Changing a nanobody against a Clostridium DUF1540 protein

A cysteine on a helix, with a stretch of small, polar and acidic loop residues nearby, marks the site on this target, a DUF1540 domain-containing protein from Clostridium. All structures and binding outcomes here are computed predictions, not measurements.

Target sequence: MTTLRCTVSDCAHNKQSHCCNQTIGVGGGVNASAADETMCKDFIANAGSLTSSNEVPNPNLLITCNASSCVHNANRSCTANSVDISSNVTACTSCDTECSTFAEK

Starting nanobody: QVQLQESGGGLVQAGGSLRLSCAASGSIASRYPMGWYRQAPGKEREFVAGIYRSGRTLYADSVKGRFTISRDNDTVYLQMNSLKPEDTAVYYCAAVDGYDYDNIDDVDYWGQGTQVTVSS

In silico complex, binder last:
């Protein structure tokens, strides 16, 4: 379990800077060399409709990750104690997001 | 609506050069990692070259030093030099939203393809 903070408020799963999912996937592949070459696979744009009123923010979740160039990656899982997901822009798609905890080996 | 349209393919002699272009609709070329893939008859589609949003480039070993990927606004280019008969394939422009060029399932959008034929 990893503590996740997510500042991507444009995501439908975001509540109070946390994710409501039980797991998320981080993409980027073996060739990622910076945080902006990674992304959250589970981003869904909030189109202004009601977010699920049943969803509860989950500060600790399982993070899978295929960015195997990251020092925290072990067997496609994240071993970091905490992870930050962010975006530098208003996020409309998954590739607008990034794992800011990424660190190249 | 995302549209990717390749152009610039054709017949060329071995040792020659071609420049492929990919016109991307909207701001796709600036918002997505972009790439070129190719598929020769009877073979699987394979990665050729990629360009991240930052401008950092990545090449398959078989084309390093001969091919150059670049981007100018909404157009992605592939300059192909020192062409060999084994470069003969249909070339596809791709928007790779998962950033993993080795995983073809990370490609969100494909172009229709342009034929490149290198004669000996």
């Amino acid at each position: 379990m990893t503590t996740l903070r997510c500042t991507v408020s444009d995501c439908a799963h975001n509540k109070q800077s946390h994710c409501c999912n039980q797991t998320i996937g981080v993409g980027g592949g073996v060739n990622a060399s910076a945080a902006d070459e990674t992304m959250c696979k589970d981003f869904i744009a909030n189109a202004g409709s009601l977010t699920s009123s049943n969803e509860v923010p989950n500060p600790n979740l399982l993070i899978t990750c295929n960015a195997s160039s990251c020092v925290h990656n072990a067997n496609r899982s994240c071993t970091a104690n905490s992870v930050d997901i962010s975006s530098n822009v208003t996020a409309c798609t998954s590739c607008d997001t990034e794992c800011s905890t990424f660190a190249e080996k | 609506q995302v549209q990717l349209q390749e152009s610039g393919g054709g017949l060329v002699q071995a040792g020659g050069s071609l420049r492929l272009s990919c016109a991307a609709s909207g701001s796709i070329a600036s918002r997505y990692p972009m790439g070129w893939y190719r598929q020769a008859p009877g073979k699987e589609r394979e990665f050729v070259a990629g360009i991240y949003r930052s401008g950092r480039t990545l090449y398959a070993d078989s084309v390093k030093g001969r091919f150059t990927i670049s981007r100018d606004n909404d157009t992605v280019y592939l300059q192909m030099n020192s062409l060999k008969p084994e470069d003969t394939a249909v070339y596809y422009c791709a928007a790779v939203d998962g950033y993993d060029y080795d995983n073809i399932d990370d490609v969100d959008y494909w172009g229709q393809g342009t034929q490149v034929t290198v004669s000996s």

Numbering runs sequentially along each chain, without an antibody scheme. In the binder's CDR1 loop, Arg31 pairs with target Asp96 and Tyr32 rests on target Cys95. CDR2 meets target Asn31, Ser33, Glu37 and Cys95, while CDR3 covers target Gly28, Gly29, Glu37 to Met39, and Cys95. Every change is made in the binder, on the best design so far, called the template.

1. With Y32W+R56L+Y99N, predicted affinity falls sharply, and the model finds no reliable placement. In the template, binder Arg56 hydrogen-bonds to target Ser33 and the Asn31 backbone and forms a salt bridge with Glu37, none of which a leucine side chain can do. Both replaced tyrosines touch target Cys95, so the loss has several possible sources.

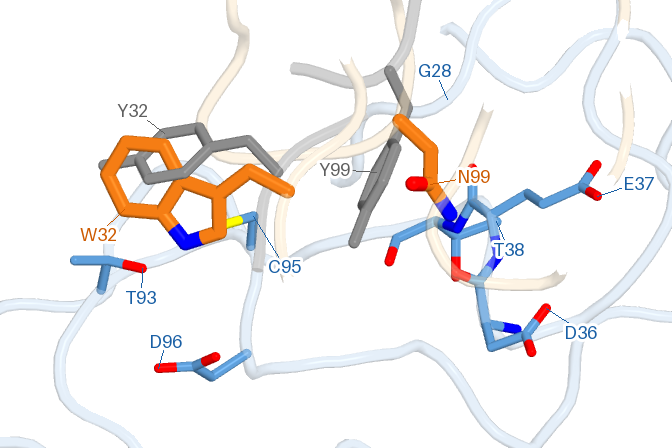
Y99N and Y32W laid onto the template's pose near target Glu37, Thr38 and Cys95, with old side chains gray, new ones orange and target residues blue. Here and below, any dashes link polar atoms that lie close in one sampled model; a bond that most other predictions lack is treated as absent in the text.

2. R56I+D97N+Y99F makes predicted affinity fall steeply, leaving no trustworthy pose. Binder Asp97 only grazes target Met39 and Cys95, and phenylalanine keeps the ring of Tyr99 while dropping its hydroxyl. Losing the polar bonds of binder Arg56 is a plausible cause, though it is not isolated.

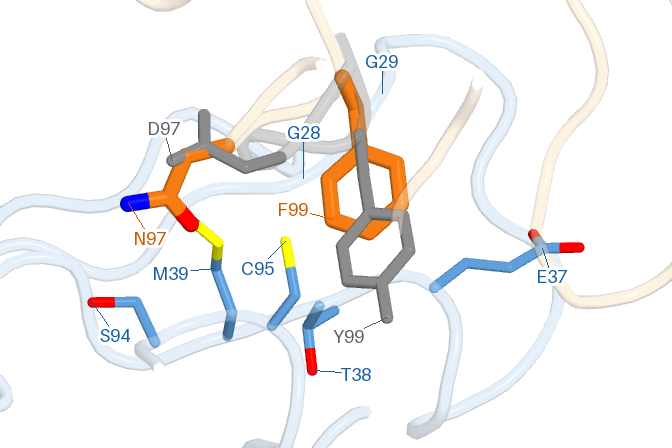
Y99F and D97N beside target Glu37, Met39 and Cys95.

3. For R56L+Y99F+D100S, predicted affinity falls far below the template's. The variant gives up the arginine facing target Glu37, the tyrosine hydroxyl, and the aspartate lying against target Gly29. Its placement is uncertain, so no new contacts can be read.

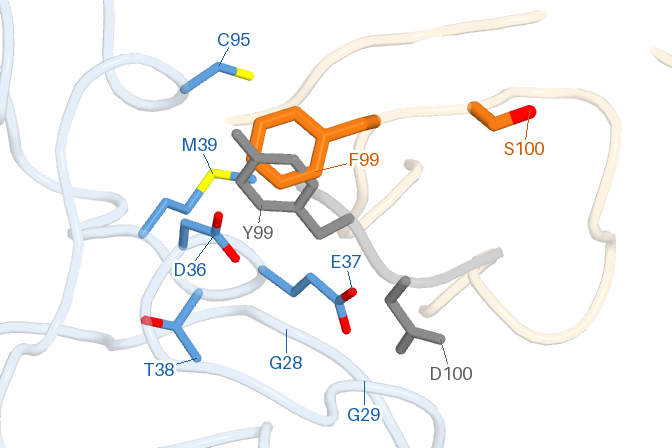
Y99F and D100S with target Gly28, Gly29, Glu37 and Cys95.

4. Y52V+R53Y brings a large fall in predicted affinity and no dependable complex. In the template's CDR2, Tyr52 leans on target Glu37 and Arg53 hydrogen-bonds to the target's Cys95 backbone. Valine may be too short for the first job, and a rigid, neutral ring may suit the second poorly.

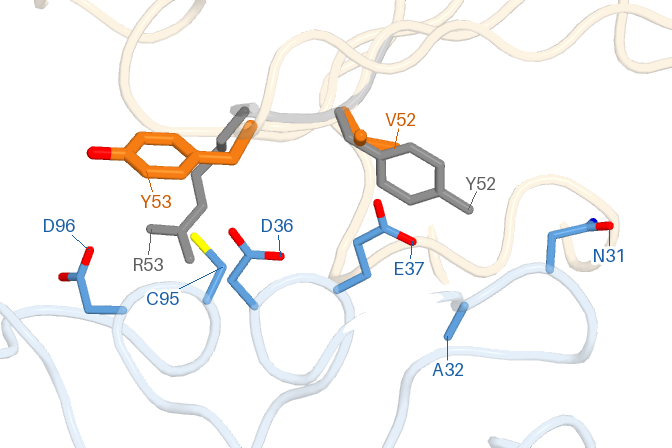
R53Y and Y52V laid onto the template's pose near target Asp36, Glu37 and Cys95.

5. Under Y52N+S54Y, predicted affinity falls heavily, and the pose is unresolved. The ring against target Glu37 disappears, while another replaces binder Ser54, which only brushes target Asp36 and Glu37. Lost packing or new crowding could be responsible.

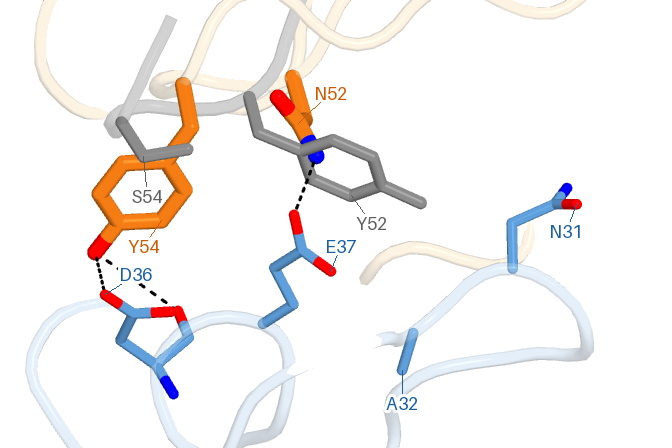
S54Y and Y52N beside target Asn31, Asp36 and Glu37.

6. Y52T+D102V gives a steep fall in predicted affinity, with no convincing docking. Binder Asp102, in CDR3, has only marginal contact with target Val30 and Asn31. Threonine probably cannot cover target Glu37 as tyrosine does, although removing the aspartate may also matter.

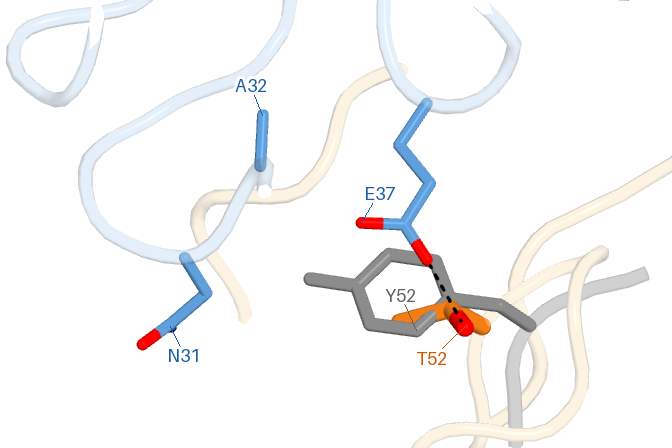
Y52T with target Asn31, Ala32 and Glu37.

7. With R53K+Y99H+Y101L, predicted affinity holds about level, and the template stays. Binder Lys53 keeps the hydrogen bond to the target's Cys95 backbone and also reaches that of Asp36. Binder His99 still covers target Glu37, Thr38, Met39 and Cys95, but loses tyrosine's Gly28 contact and Cys95 hydrogen bond. Binder position 101 has no lasting contact either way, while Asp102 gains a hydrogen bond to target Asn31. Gains and losses may cancel.

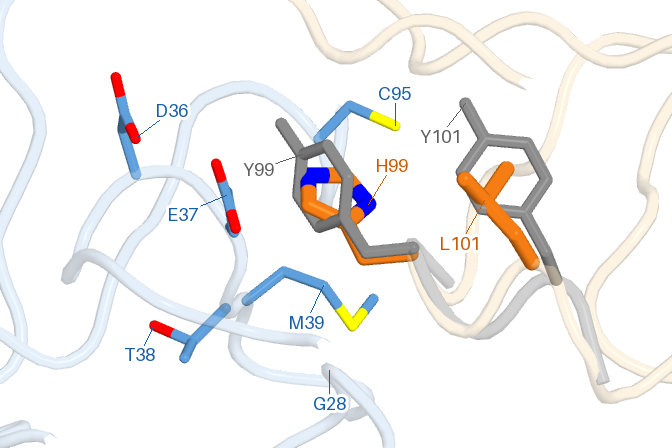
Y99H and Y101L, shown with target Glu37, Thr38, Met39 and Cys95.

8. After Y52F+R56H, predicted affinity falls a long way, and no pose is credible. Phenylalanine keeps a ring for target Glu37 but lacks the hydroxyl. Histidine, shorter than arginine and mostly neutral, seems unlikely to preserve the salt bridge to that glutamate.

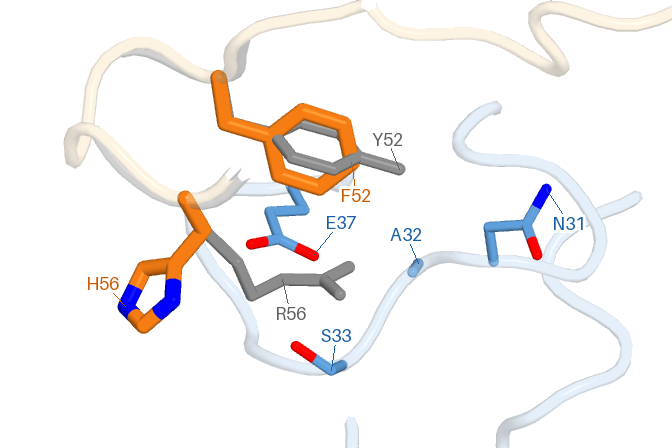
R56H and Y52F laid onto the template's pose near target Asn31, Ser33 and Glu37.

9. Y52M+D97L+Y99S causes a sharp fall in predicted affinity, and the binder cannot be placed reliably. The rings that meet target Glu37 are gone, and leucine replaces a lightly engaged aspartate. Serine is probably too small to span the target surface from Gly28 to Cys95.

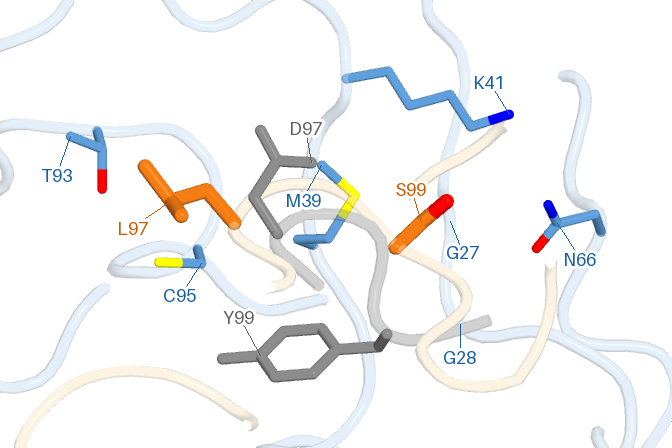
Y99S and D97L laid onto the template's pose near target Gly28, Met39 and Cys95.

10. With R31T+Y52S, predicted affinity falls greatly, leaving the pose undetermined. Threonine cannot reproduce binder Arg31's salt bridge to target Asp96, and serine offers little surface to target Glu37. Either loss could contribute.

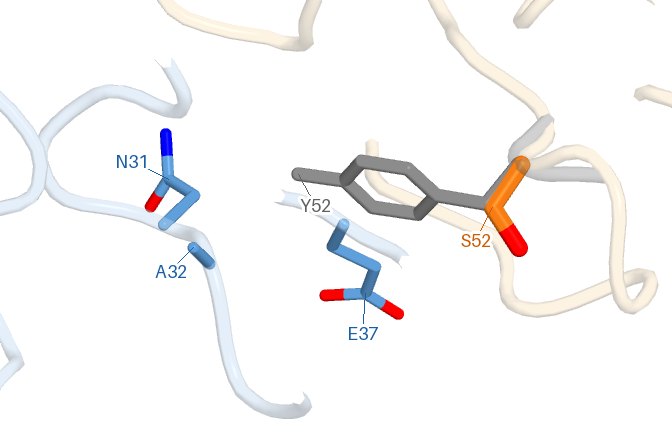
Y52S laid onto the template's pose beside target Asn31, Ala32 and Glu37.

11. With Y32R+D97E, predicted affinity rises, and this variant becomes the template. Binder Arg32 rests on target Cys95 as tyrosine did, and Glu97, a carbon longer than aspartate, now settles against it too. Binder Arg31 gains a hydrogen bond to the target's Thr90 backbone, and binder Asp102 to target Asn31. Closer enclosure of the cysteine may help, but neither change can be credited alone.

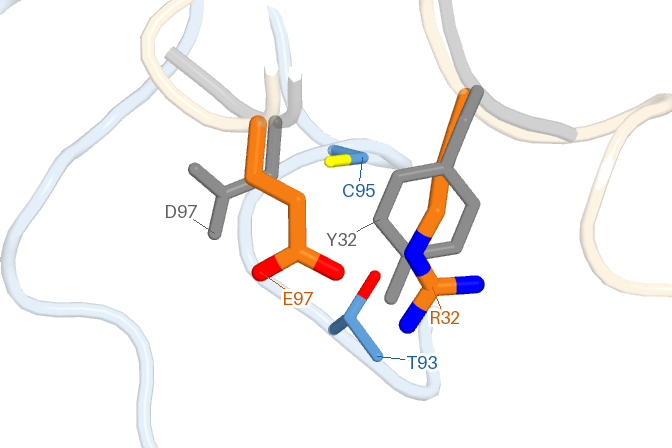
D97E and Y32R beside target Thr93 and Cys95.

12. Y52L+R53Q+Y99I makes predicted affinity fall far below the new template's. Binder Leu52 still meets target Glu37, but Gln53 trades arginine's hydrogen bonds to the target backbone at Asp36 and Cys95 for one at Thr38. Binder Ile99 leaves the patch around target Met39, its backbone bonding to target Asn31 instead. Binder Glu97 also loses target Cys95, suggesting a general retreat from the cysteine.

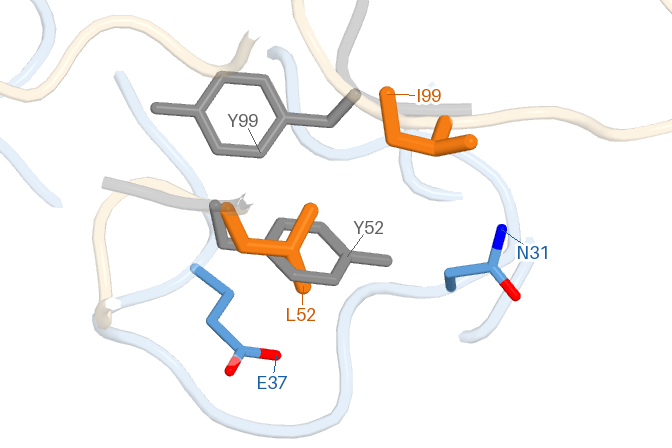
Y99I and Y52L near target Asn31 and Glu37, with the template laid onto the new pose.

13. For R56K+E97S+D100N, predicted affinity falls steeply, and no reliable complex emerges. Lysine keeps the charge facing target Glu37 but lacks arginine's broad hydrogen-bonding head. Serine shortens the reach toward target Cys95, and asparagine removes a charge beside target Gly29. Their effects cannot be separated.

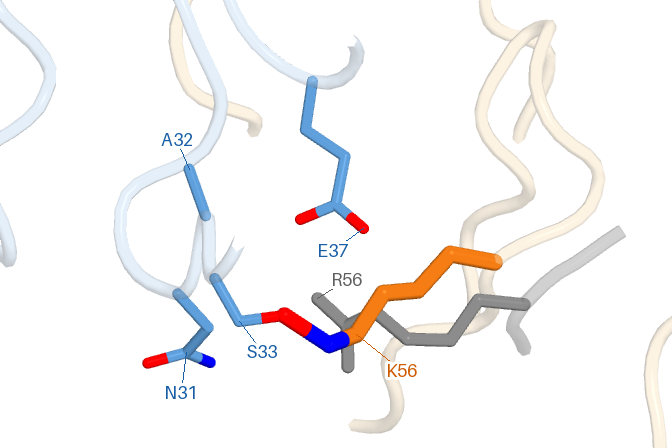
R56K with target Asn31, Ser33 and Glu37.

14. R31G+E97Y produces a large fall in predicted affinity. Glycine forfeits the salt bridge to target Asp96 and the hydrogen bond to Thr90. Binder Tyr97 leaves target Cys95 for Met39, Ser94 and the Lys41 backbone, while binder Arg53 switches from target Asp36 to Asp96. These replacements apparently fail to compensate.

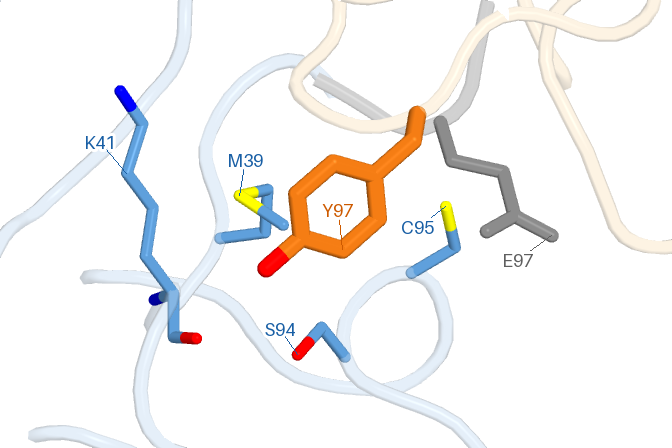
E97Y among target Met39, Lys41, Ser94 and Cys95.

15. Under E97D+Y101L, predicted affinity falls sharply. Binder Asp97 merely skims target Cys95, where glutamate packed, and binder Arg53 again swaps target Asp36 for Asp96. Neither side chain at binder position 101 holds a target contact, so the shorter acid is the likelier cause, though an effect on loop shape remains possible.

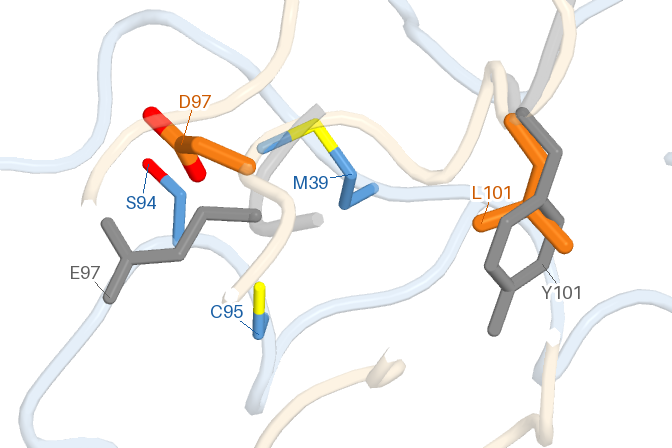
E97D and Y101L, shown with target Met39, Ser94 and Cys95.

16. R53K+S54N+Y99F makes predicted affinity rise, and all three changes enter the template. Binder Asn54 hydrogen-bonds to target Asp36 and Glu37, which serine hardly reached, and its amide plausibly suits these acidic partners. Binder Lys53 now lies against target Asp36 and keeps the Cys95 backbone bond. Binder Phe99 covers target Glu37, Thr38, Met39 and Cys95 without tyrosine's hydrogen bond, which appears dispensable here. The gain belongs to the set.

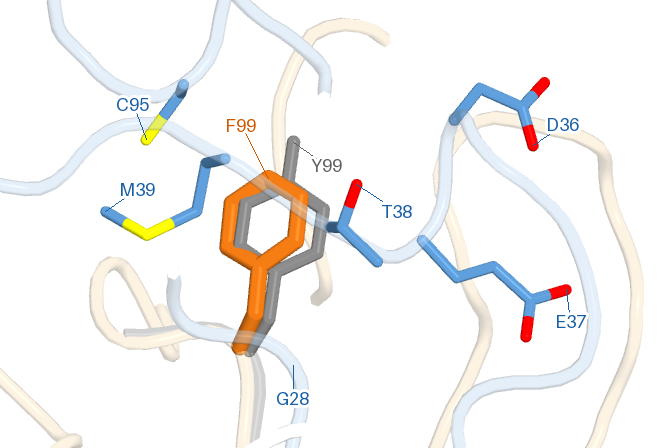
Y99F beside target Glu37, Thr38, Met39 and Cys95.

17. With R32Y+N54R+F99H, predicted affinity falls. Binder positions 32 and 99 keep their packing partners. Binder Arg54 forms a salt bridge with target Asp36 but gives up asparagine's hydrogen bonds, including that to Glu37. Binder Lys53 loses target Asp36, and binder Arg31 loses target Thr90. These losses may outweigh the salt bridge and a new bond from binder Glu97 to target Ser94.

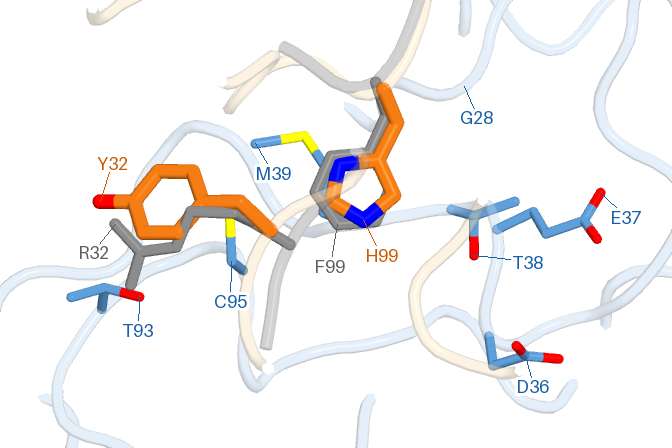
F99H and R32Y near target Glu37, Met39, Thr93 and Cys95.

18. R56K+D100S leads to a steep fall in predicted affinity. Binder Lys56 retains arginine's links to target Asn31, Ser33 and Glu37, so its own contacts do not explain the result. Binder Ser100 loses target Gly29, and the nanobody shifts, taking its Glu97 off target Cys95 and its Phe99 off target Glu37. Either original residue may help set the orientation.

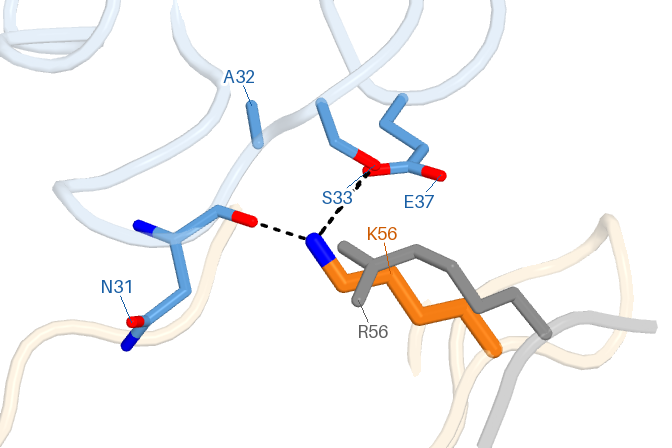
R56K beside target Asn31, Ala32, Ser33 and Glu37.

19. For R56V+L58I, predicted affinity falls heavily, with no trustworthy placement. Valine cannot supply arginine's polar bonds, and isoleucine moves the branch point of the side chain resting on target Asn31. The arginine is the stronger suspect, since every variant replacing it fares much worse.

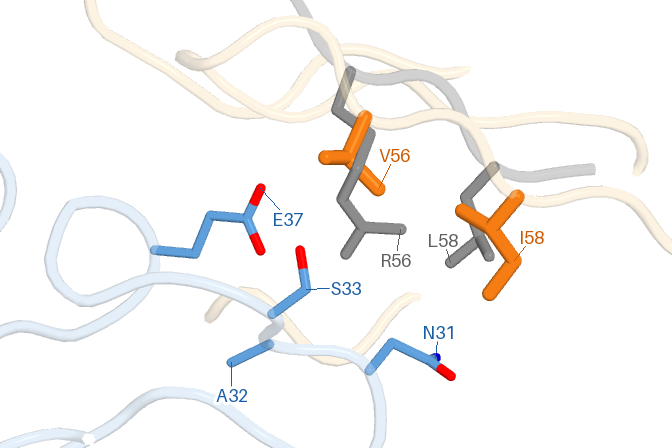
R56V and L58I with target Asn31, Ser33 and Glu37.

The best design is variant 16, which carries Y32R+R53K+S54N+D97E+Y99F relative to the start. Its predicted affinity is far higher, and its interface is modelled with confidence.

Final sequence: QVQLQESGGGLVQAGGSLRLSCAASGSIASRRPMGWYRQAPGKEREFVAGIYKNGRTLYADSVKGRFTISRDNDTVYLQMNSLKPEDTAVYYCAAVEGFDYDNIDDVDYWGQGTQVTVSS

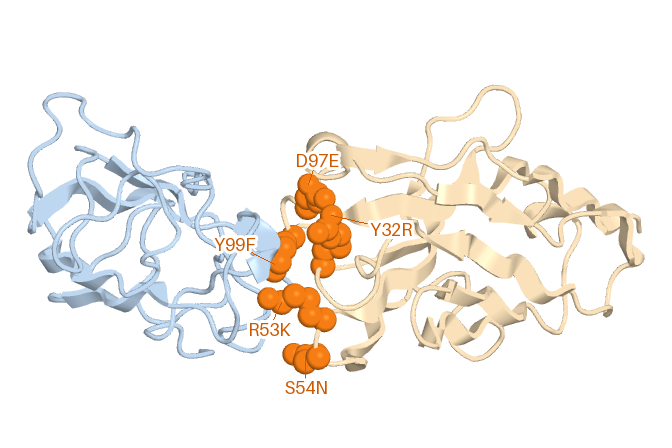
The whole final complex, with the target pale blue, the binder pale orange and side chains that differ from the start as orange spheres.

The predictions favor a binder that surrounds target Cys95 and offers hydrogen-bond donors to the target loop from Asn31 to Glu37. Because changes always come in groups, each preference is an inference. Around the cysteine, they favor binder Arg32, the reach of Glu97 and an aromatic ring at 99, which needs no hydroxyl. Alongside, binder Arg31 pairs with target Asp96.

Along the loop, the favored binder has Tyr52 against target Glu37, a long positive side chain at 53, an amide at 54 and arginine at 56, supported by Leu58 and Asp100. The predictions argue against replacing binder Tyr52 or Arg56, since even variants with conservative substitutions there fare poorly. They also disfavor removing binder Arg31 or Asp100, making position 97 shorter or bulkier, and giving up the ring at 99.